# Nanobody edits against a Sphingobacterium HTH luxR-type domain-containing protein

Target sequence: MLLNSDFEDIKMQIQKLHPDFFKRLSDKAIQKLTLLDQKYCTYLYLKMTTKQIAQALHVEPQSVRMFKYRLKQKFGLDKEVDLEDFLTNIK

Starting nanobody (the binder), numbered sequentially along the chain: QVQLQESGGGLVQAGGSLTLSCAVSGLVAIIKTNGWFRQAPGKEREFVAAIRWSGGSTYYTDSVKGRFTISRDNAKNTVFLQMNSLKPEDTAVYYCAAIIQPLGGRPTDEDEYNYWGQGTQVTVSS

All structures and outcomes described here were computed, and none was measured.

## The CDR3 base and the CDR1 edge

Step 1 changed D to E at position 111, in CDR3. For this edit, the model expected binding to hold. Both acidic side chains only grazed target T49, so the added length brought no new interaction. The starting design remained the parent, the running best on which each step was built.

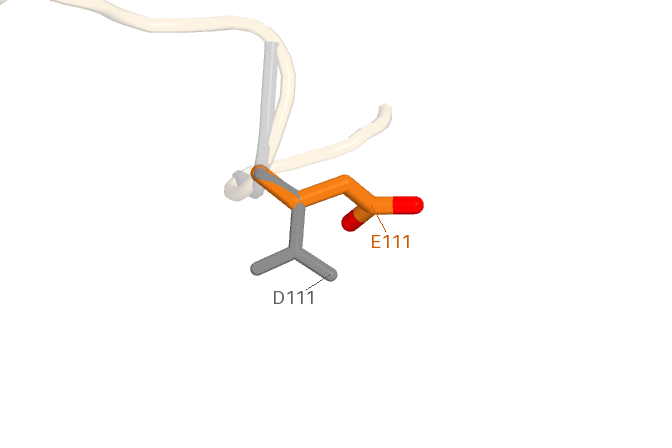
D to E at position 111, with the old side chain gray and the new one orange; target residues, blue in the close-ups, are too distant to be drawn here. Dashes in these pictures mark polar contacts in a single prediction; the text counts only contacts that most of the models share.

Step 2 changed A to P at position 29, in CDR1. According to the structural model, this left binding essentially unaffected. Proline rested against target Q13 as alanine had, suggesting that the loop could accommodate its rigid ring. The edit was not kept.

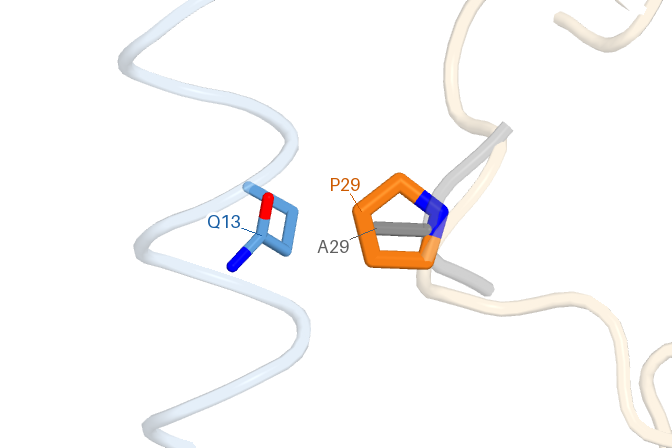
A to P at position 29, with target Q13.

Step 3 changed Y to N at position 115, in CDR3. From what the model said, this likely diminished binding greatly. Y115 had hydrogen-bonded to the backbone of target L46 and lain against K47, whereas the shorter asparagine hardly reached either. The binder shifted, making new contacts with target I10 and Y43 but losing others with Y45, M48 and Q52. The tyrosine therefore appeared to help set the whole pose, and it was retained.

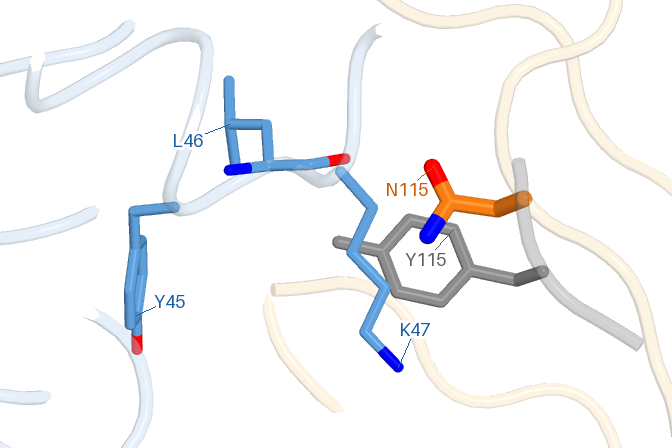
Y to N at position 115, with target Y45, L46 and K47.

## Around target Q13, L46 and K47

Step 4 combined I to Y at position 30, L to F at position 103 and Y to F at position 115. These edits were expected to lower affinity sharply, and the variant was dropped. In the parent, I30 of CDR1 touched target L46, and L103 of CDR3 touched target M1. Both became bulkier while position 115 lost its hydroxyl. No reliable complex was predicted, and the effects could not be separated.

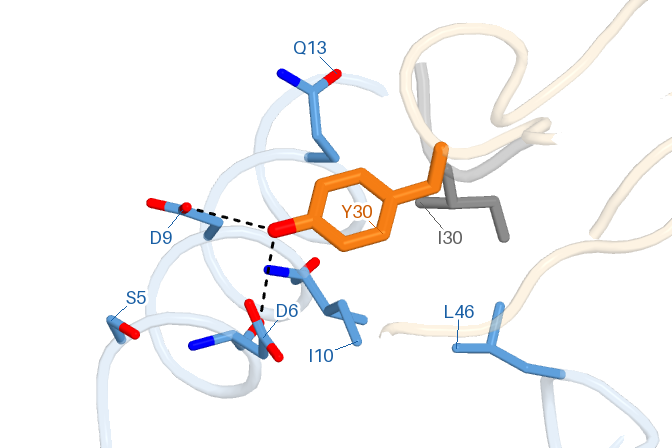
I to Y at position 30, with target S5, D6, D9, I10, Q13 and L46.

Step 5 combined L to Q at position 27, A to G at position 29 and E to N at position 112. For this set, the model expected binding to fall steeply. L27 of CDR1 had nestled against target Q13, I14 and L17, while E112 of CDR3 had formed a salt bridge with target K51 and hydrogen bonds with Q52. Added polarity, a looser backbone or the lost charge could each have mattered, but the variant could not be placed with confidence. The parent stood.

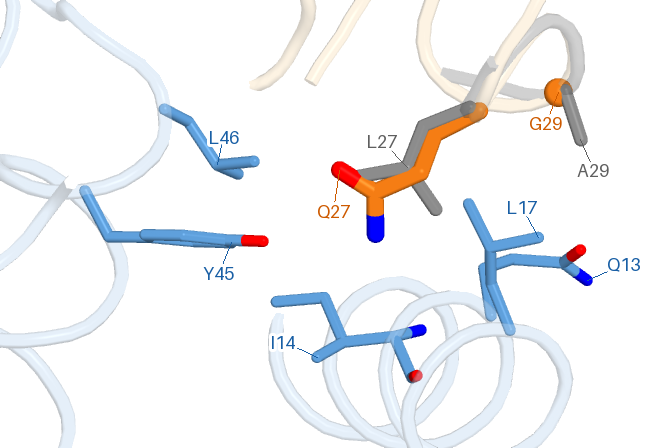
L to Q at position 27 and A to G at position 29, laid onto the parent's pose, with target Q13, I14, L17, Y45 and L46.

Step 6 changed I to H at position 30. According to the structural model, this greatly decreased binding, and no dependable pose emerged. A flat, polar imidazole was probably a poor substitute for the branched hydrocarbon that had met target L46. I30 stayed.

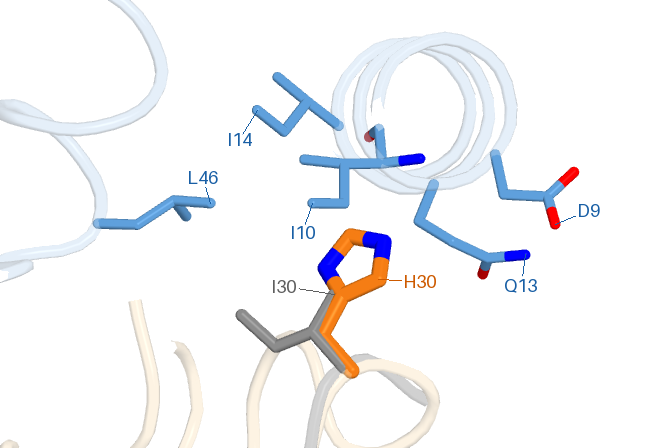
I to H at position 30, laid onto the parent's pose, with target D9, I10, Q13, I14 and L46.

Step 7 changed N to D at position 114, in CDR3. From what the model said, this likely weakened binding severely. N114 had hydrogen-bonded to the backbone of target K47 and to Q52. Aspartate has nearly the same shape but is charged and lacks the amide's hydrogen-bond donor, which may explain why the pose became uncertain. The edit was discarded.

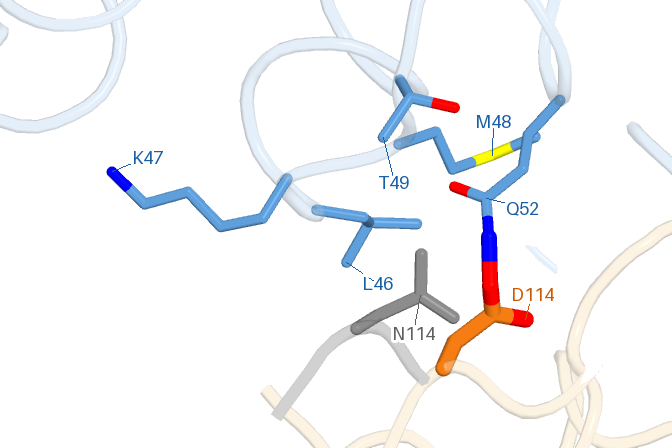
N to D at position 114, with target L46, K47, M48, T49 and Q52.

Step 8 changed L to Y at position 27. This edit was expected to lower affinity, and it was not adopted. Tyrosine kept leucine's contacts with target Q13, I14 and L17, extended to Y45 and L46, and hydrogen-bonded to Y45. Meanwhile, framework residue Q1 of the binder lost its hydrogen bond to target T88. The contacts did not clearly explain the decline, although the ring may have fitted this patch less comfortably than leucine.

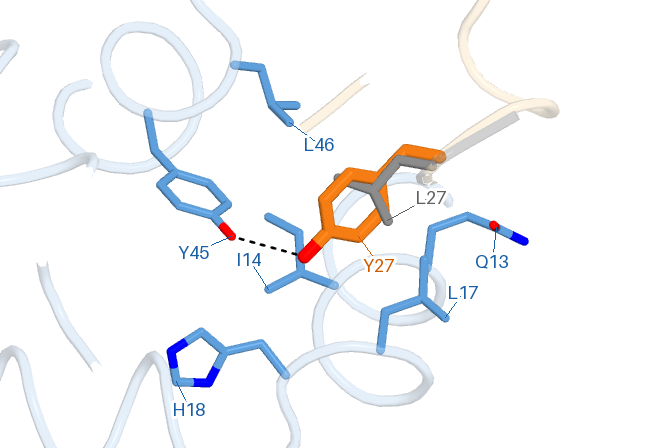
L to Y at position 27, with target Q13, I14, L17, H18, Y45 and L46.

Step 9 combined I to V at position 30, L to I at position 103 and Y to N at position 115. For these edits, the model expected a large fall in binding and offered no trustworthy pose. N115 had already been damaging alone in step 3, so it could have accounted for the result, leaving the aliphatic swaps unresolved. None was carried forward.

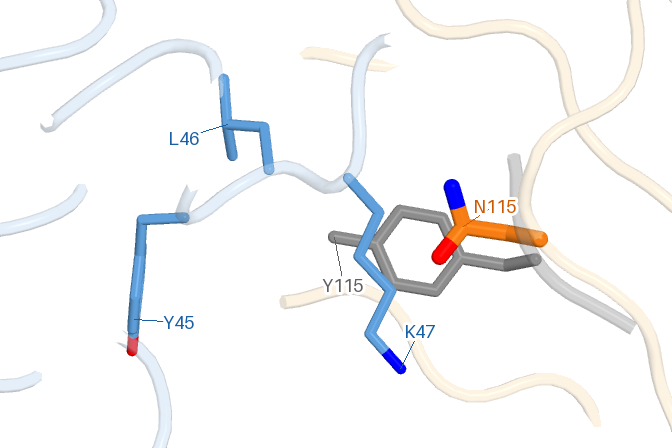
Y to N at position 115, with target Y45, L46 and K47.

## CDR3 along the helix bearing target Q52

Step 10 changed E to D at position 112. According to the structural model, this increased binding, and the variant became the parent. The shorter acid gave up the salt bridge to target K51 and the side-chain hydrogen bond to Q52, keeping only its backbone bond to Q52. Binder Q1 also lost its bond to target T88.

Further along CDR3, however, Q101 gained contact with target M48 and a backbone hydrogen bond to Q52, and the backbone of binder P102 bonded to target Q55. L103 now lay against target K51, Q52 and Q55. Shortening residue 112 may have let the loop settle along this helix, outweighing the lost salt bridge.

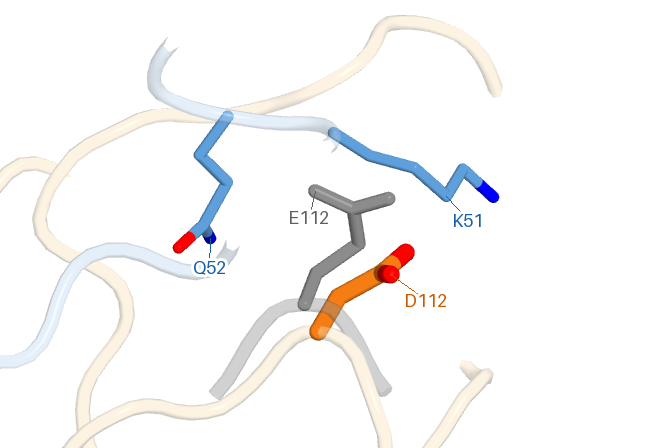
E to D at position 112, with target K51 and Q52.

Step 11 combined A to L at position 29, L to I at position 103 and Y to H at position 115. From what the model said, these likely diminished binding greatly, so the parent was retained. L29 added a backbone hydrogen bond to target Q13, and I103 and H115 kept their predecessors' partners. Binder Q1 did lose contact with target L46, but the contacts otherwise gave little explanation for so large a decline.

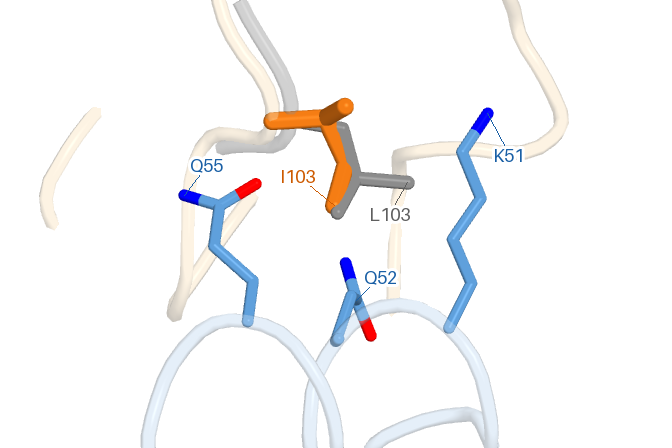
L to I at position 103, with target K51, Q52 and Q55.

Step 12 combined A to L at position 29, Q to F at position 101 and P to L at position 102. These edits were expected to raise affinity, and all entered the new parent. F101 preserved glutamine's contacts with target M48 and Q52, including the backbone hydrogen bond, and also reached L2, Q55 and A56. L102 lost proline's backbone bond to target Q55 and merely brushed that residue, while L29 stayed against target Q13. An aromatic ring plausibly suited the nonpolar surface around M48 and A56, but no variant isolated its contribution.

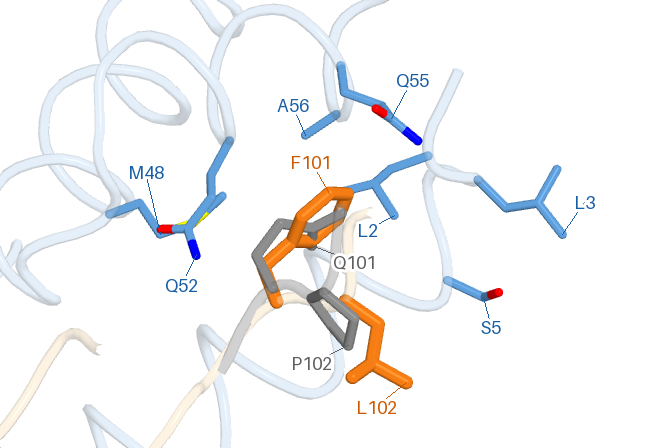
Q to F at position 101 and P to L at position 102, with target L2, L3, S5, M48, Q52, Q55 and A56.

## CDR1 and CDR3 across the target face

Step 13 changed L to N at position 27. For this edit, the model expected binding to drop sharply. Asparagine still touched target L17 but no longer Q13 or I14. Binder Q1 also lost its hydrogen bond to the target Y45 backbone, I30 left target L46, and F101 left target L2. Together with step 8, this suggested that the patch preferred a nonpolar side chain of moderate size. L27 was kept.

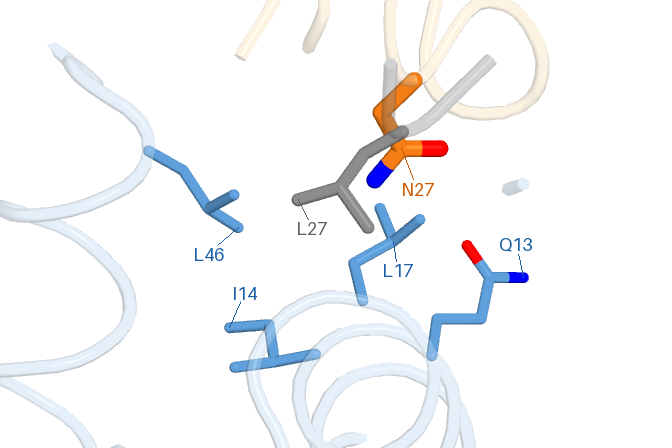
L to N at position 27, with target Q13, I14, L17 and L46.

Step 14 combined L to G at position 27, L to E at position 103 and Y to M at position 115. According to the structural model, these greatly decreased binding and left the pose undetermined. They removed the side chain facing target I14, put a charge where leucine had met the Q52 helix, and took away the ring beside target K47. Any could have contributed, and the parent was unchanged.

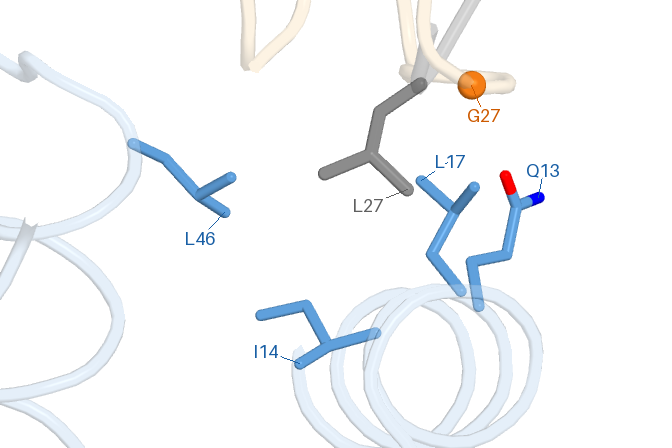
L to G at position 27, with target Q13, I14, L17 and L46.

Step 15 changed R to E at position 106, in CDR3. From what the model said, this likely enhanced binding, and the variant became the parent. Neither side chain made a persistent contact with the target. Instead, K32 of CDR1 came to rest against target N4 and S5 and hydrogen-bonded to S5, while F101 lost contact with target L2. The charge reversal presumably acted indirectly, through loop shape or longer-range electrostatics.

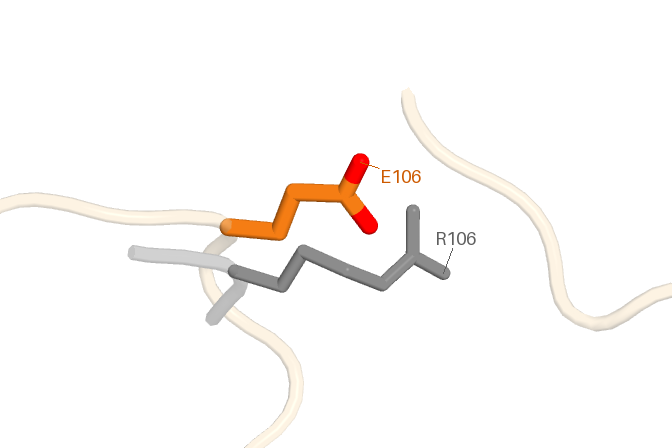
R to E at position 106, with no target residue near enough to be drawn.

Step 16 changed N to G at position 114. This edit was expected to lower affinity greatly, and no convincing complex was obtained. Glycine removed the amide that had linked the target K47 backbone and Q52. Since aspartate had not substituted for it either, the amide itself seemed important. N114 remained.

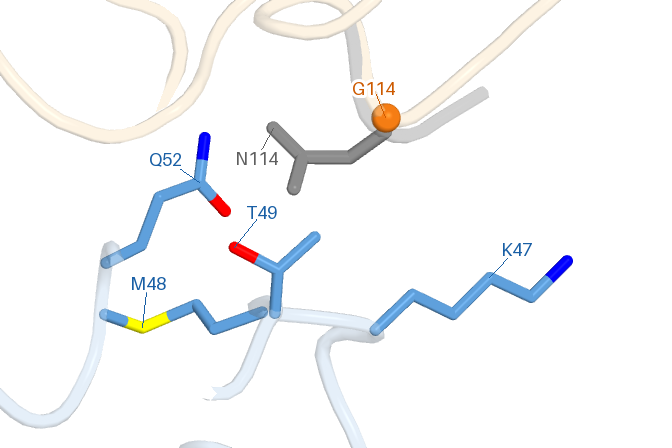
N to G at position 114, with target K47, M48, T49 and Q52.

Step 17 combined L to F at position 27, L to F at position 103 and N to H at position 114. For this combination, the model expected binding to fall markedly and found no credible pose. Rings replaced the leucines facing target I14 and Q55, and the amide beside target K47. The result was consistent with the earlier sensitivity of positions 27 and 114, without singling out either. The set was rejected.

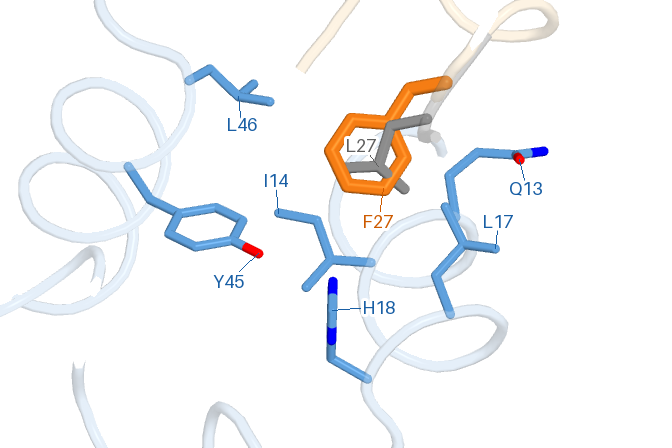
L to F at position 27, with target Q13, I14, L17, H18, Y45 and L46.

Step 18 changed L to E at position 103. According to the structural model, this greatly decreased binding, and it was not kept. Leucine had spanned target K51, Q52 and Q55, whereas glutamate touched only Q55 and formed no salt bridge with K51. Binder K32 also lost its contacts with target N4 and S5. Leucine had probably been covering the hydrocarbon portions of these polar side chains, a role that a carboxylate fills poorly.

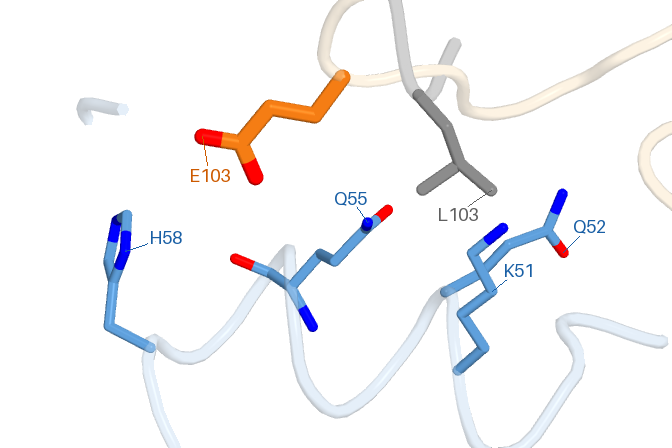
L to E at position 103, with target K51, Q52 and Q55.

## The interface as a whole

The best design came from step 15 and was predicted to bind far better than the start, with a confidently modelled interface. It carried A to L at position 29, Q to F at position 101, P to L at position 102, R to E at position 106 and E to D at position 112.

Its sequence was: QVQLQESGGGLVQAGGSLTLSCAVSGLVLIIKTNGWFRQAPGKEREFVAAIRWSGGSTYYTDSVKGRFTISRDNAKNTVFLQMNSLKPEDTAVYYCAAIIFLLGGEPTDEDDYNYWGQGTQVTVSS

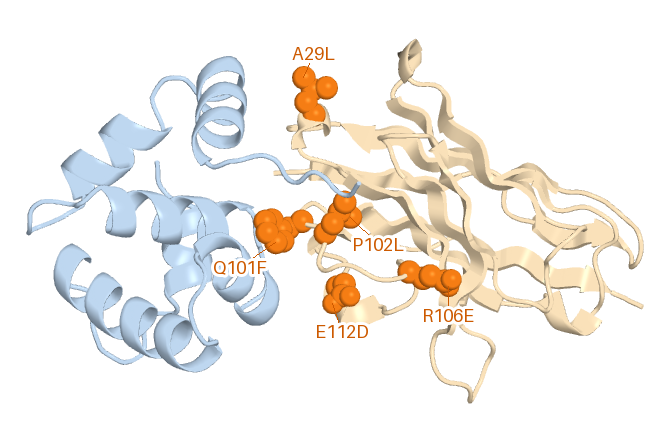
The whole final complex, with the target pale blue, the binder pale orange and the side chains that differ from the start as orange spheres.

The predictions favored a binder with aliphatic side chains in CDR1: leucine at position 27 against target Q13, I14 and L17, and isoleucine at position 30 against Q13 and L46. In CDR3, they favored asparagine at 114 and tyrosine at 115, hydrogen-bonding to the target backbone at K47 and L46, respectively. Along the target's Q52 helix, they favored leucine at 103, the shorter acid at 112 and, as part of a combined edit, phenylalanine at 101. Glutamate was preferred to arginine at 106 despite making no lasting contact, while positions 29 and 111 tolerated some variation.

Binder Q1 on target Y45 and L46, I100 on target L46 and M48, and K32, R52 and L102 on the target's N-terminal loop completed the modelled interface, though none was tested alone. The predictions argued against small polar or bulky aromatic residues at 27, histidine at 30, an acid at 103, and giving up either the amide at 114 or the tyrosine at 115.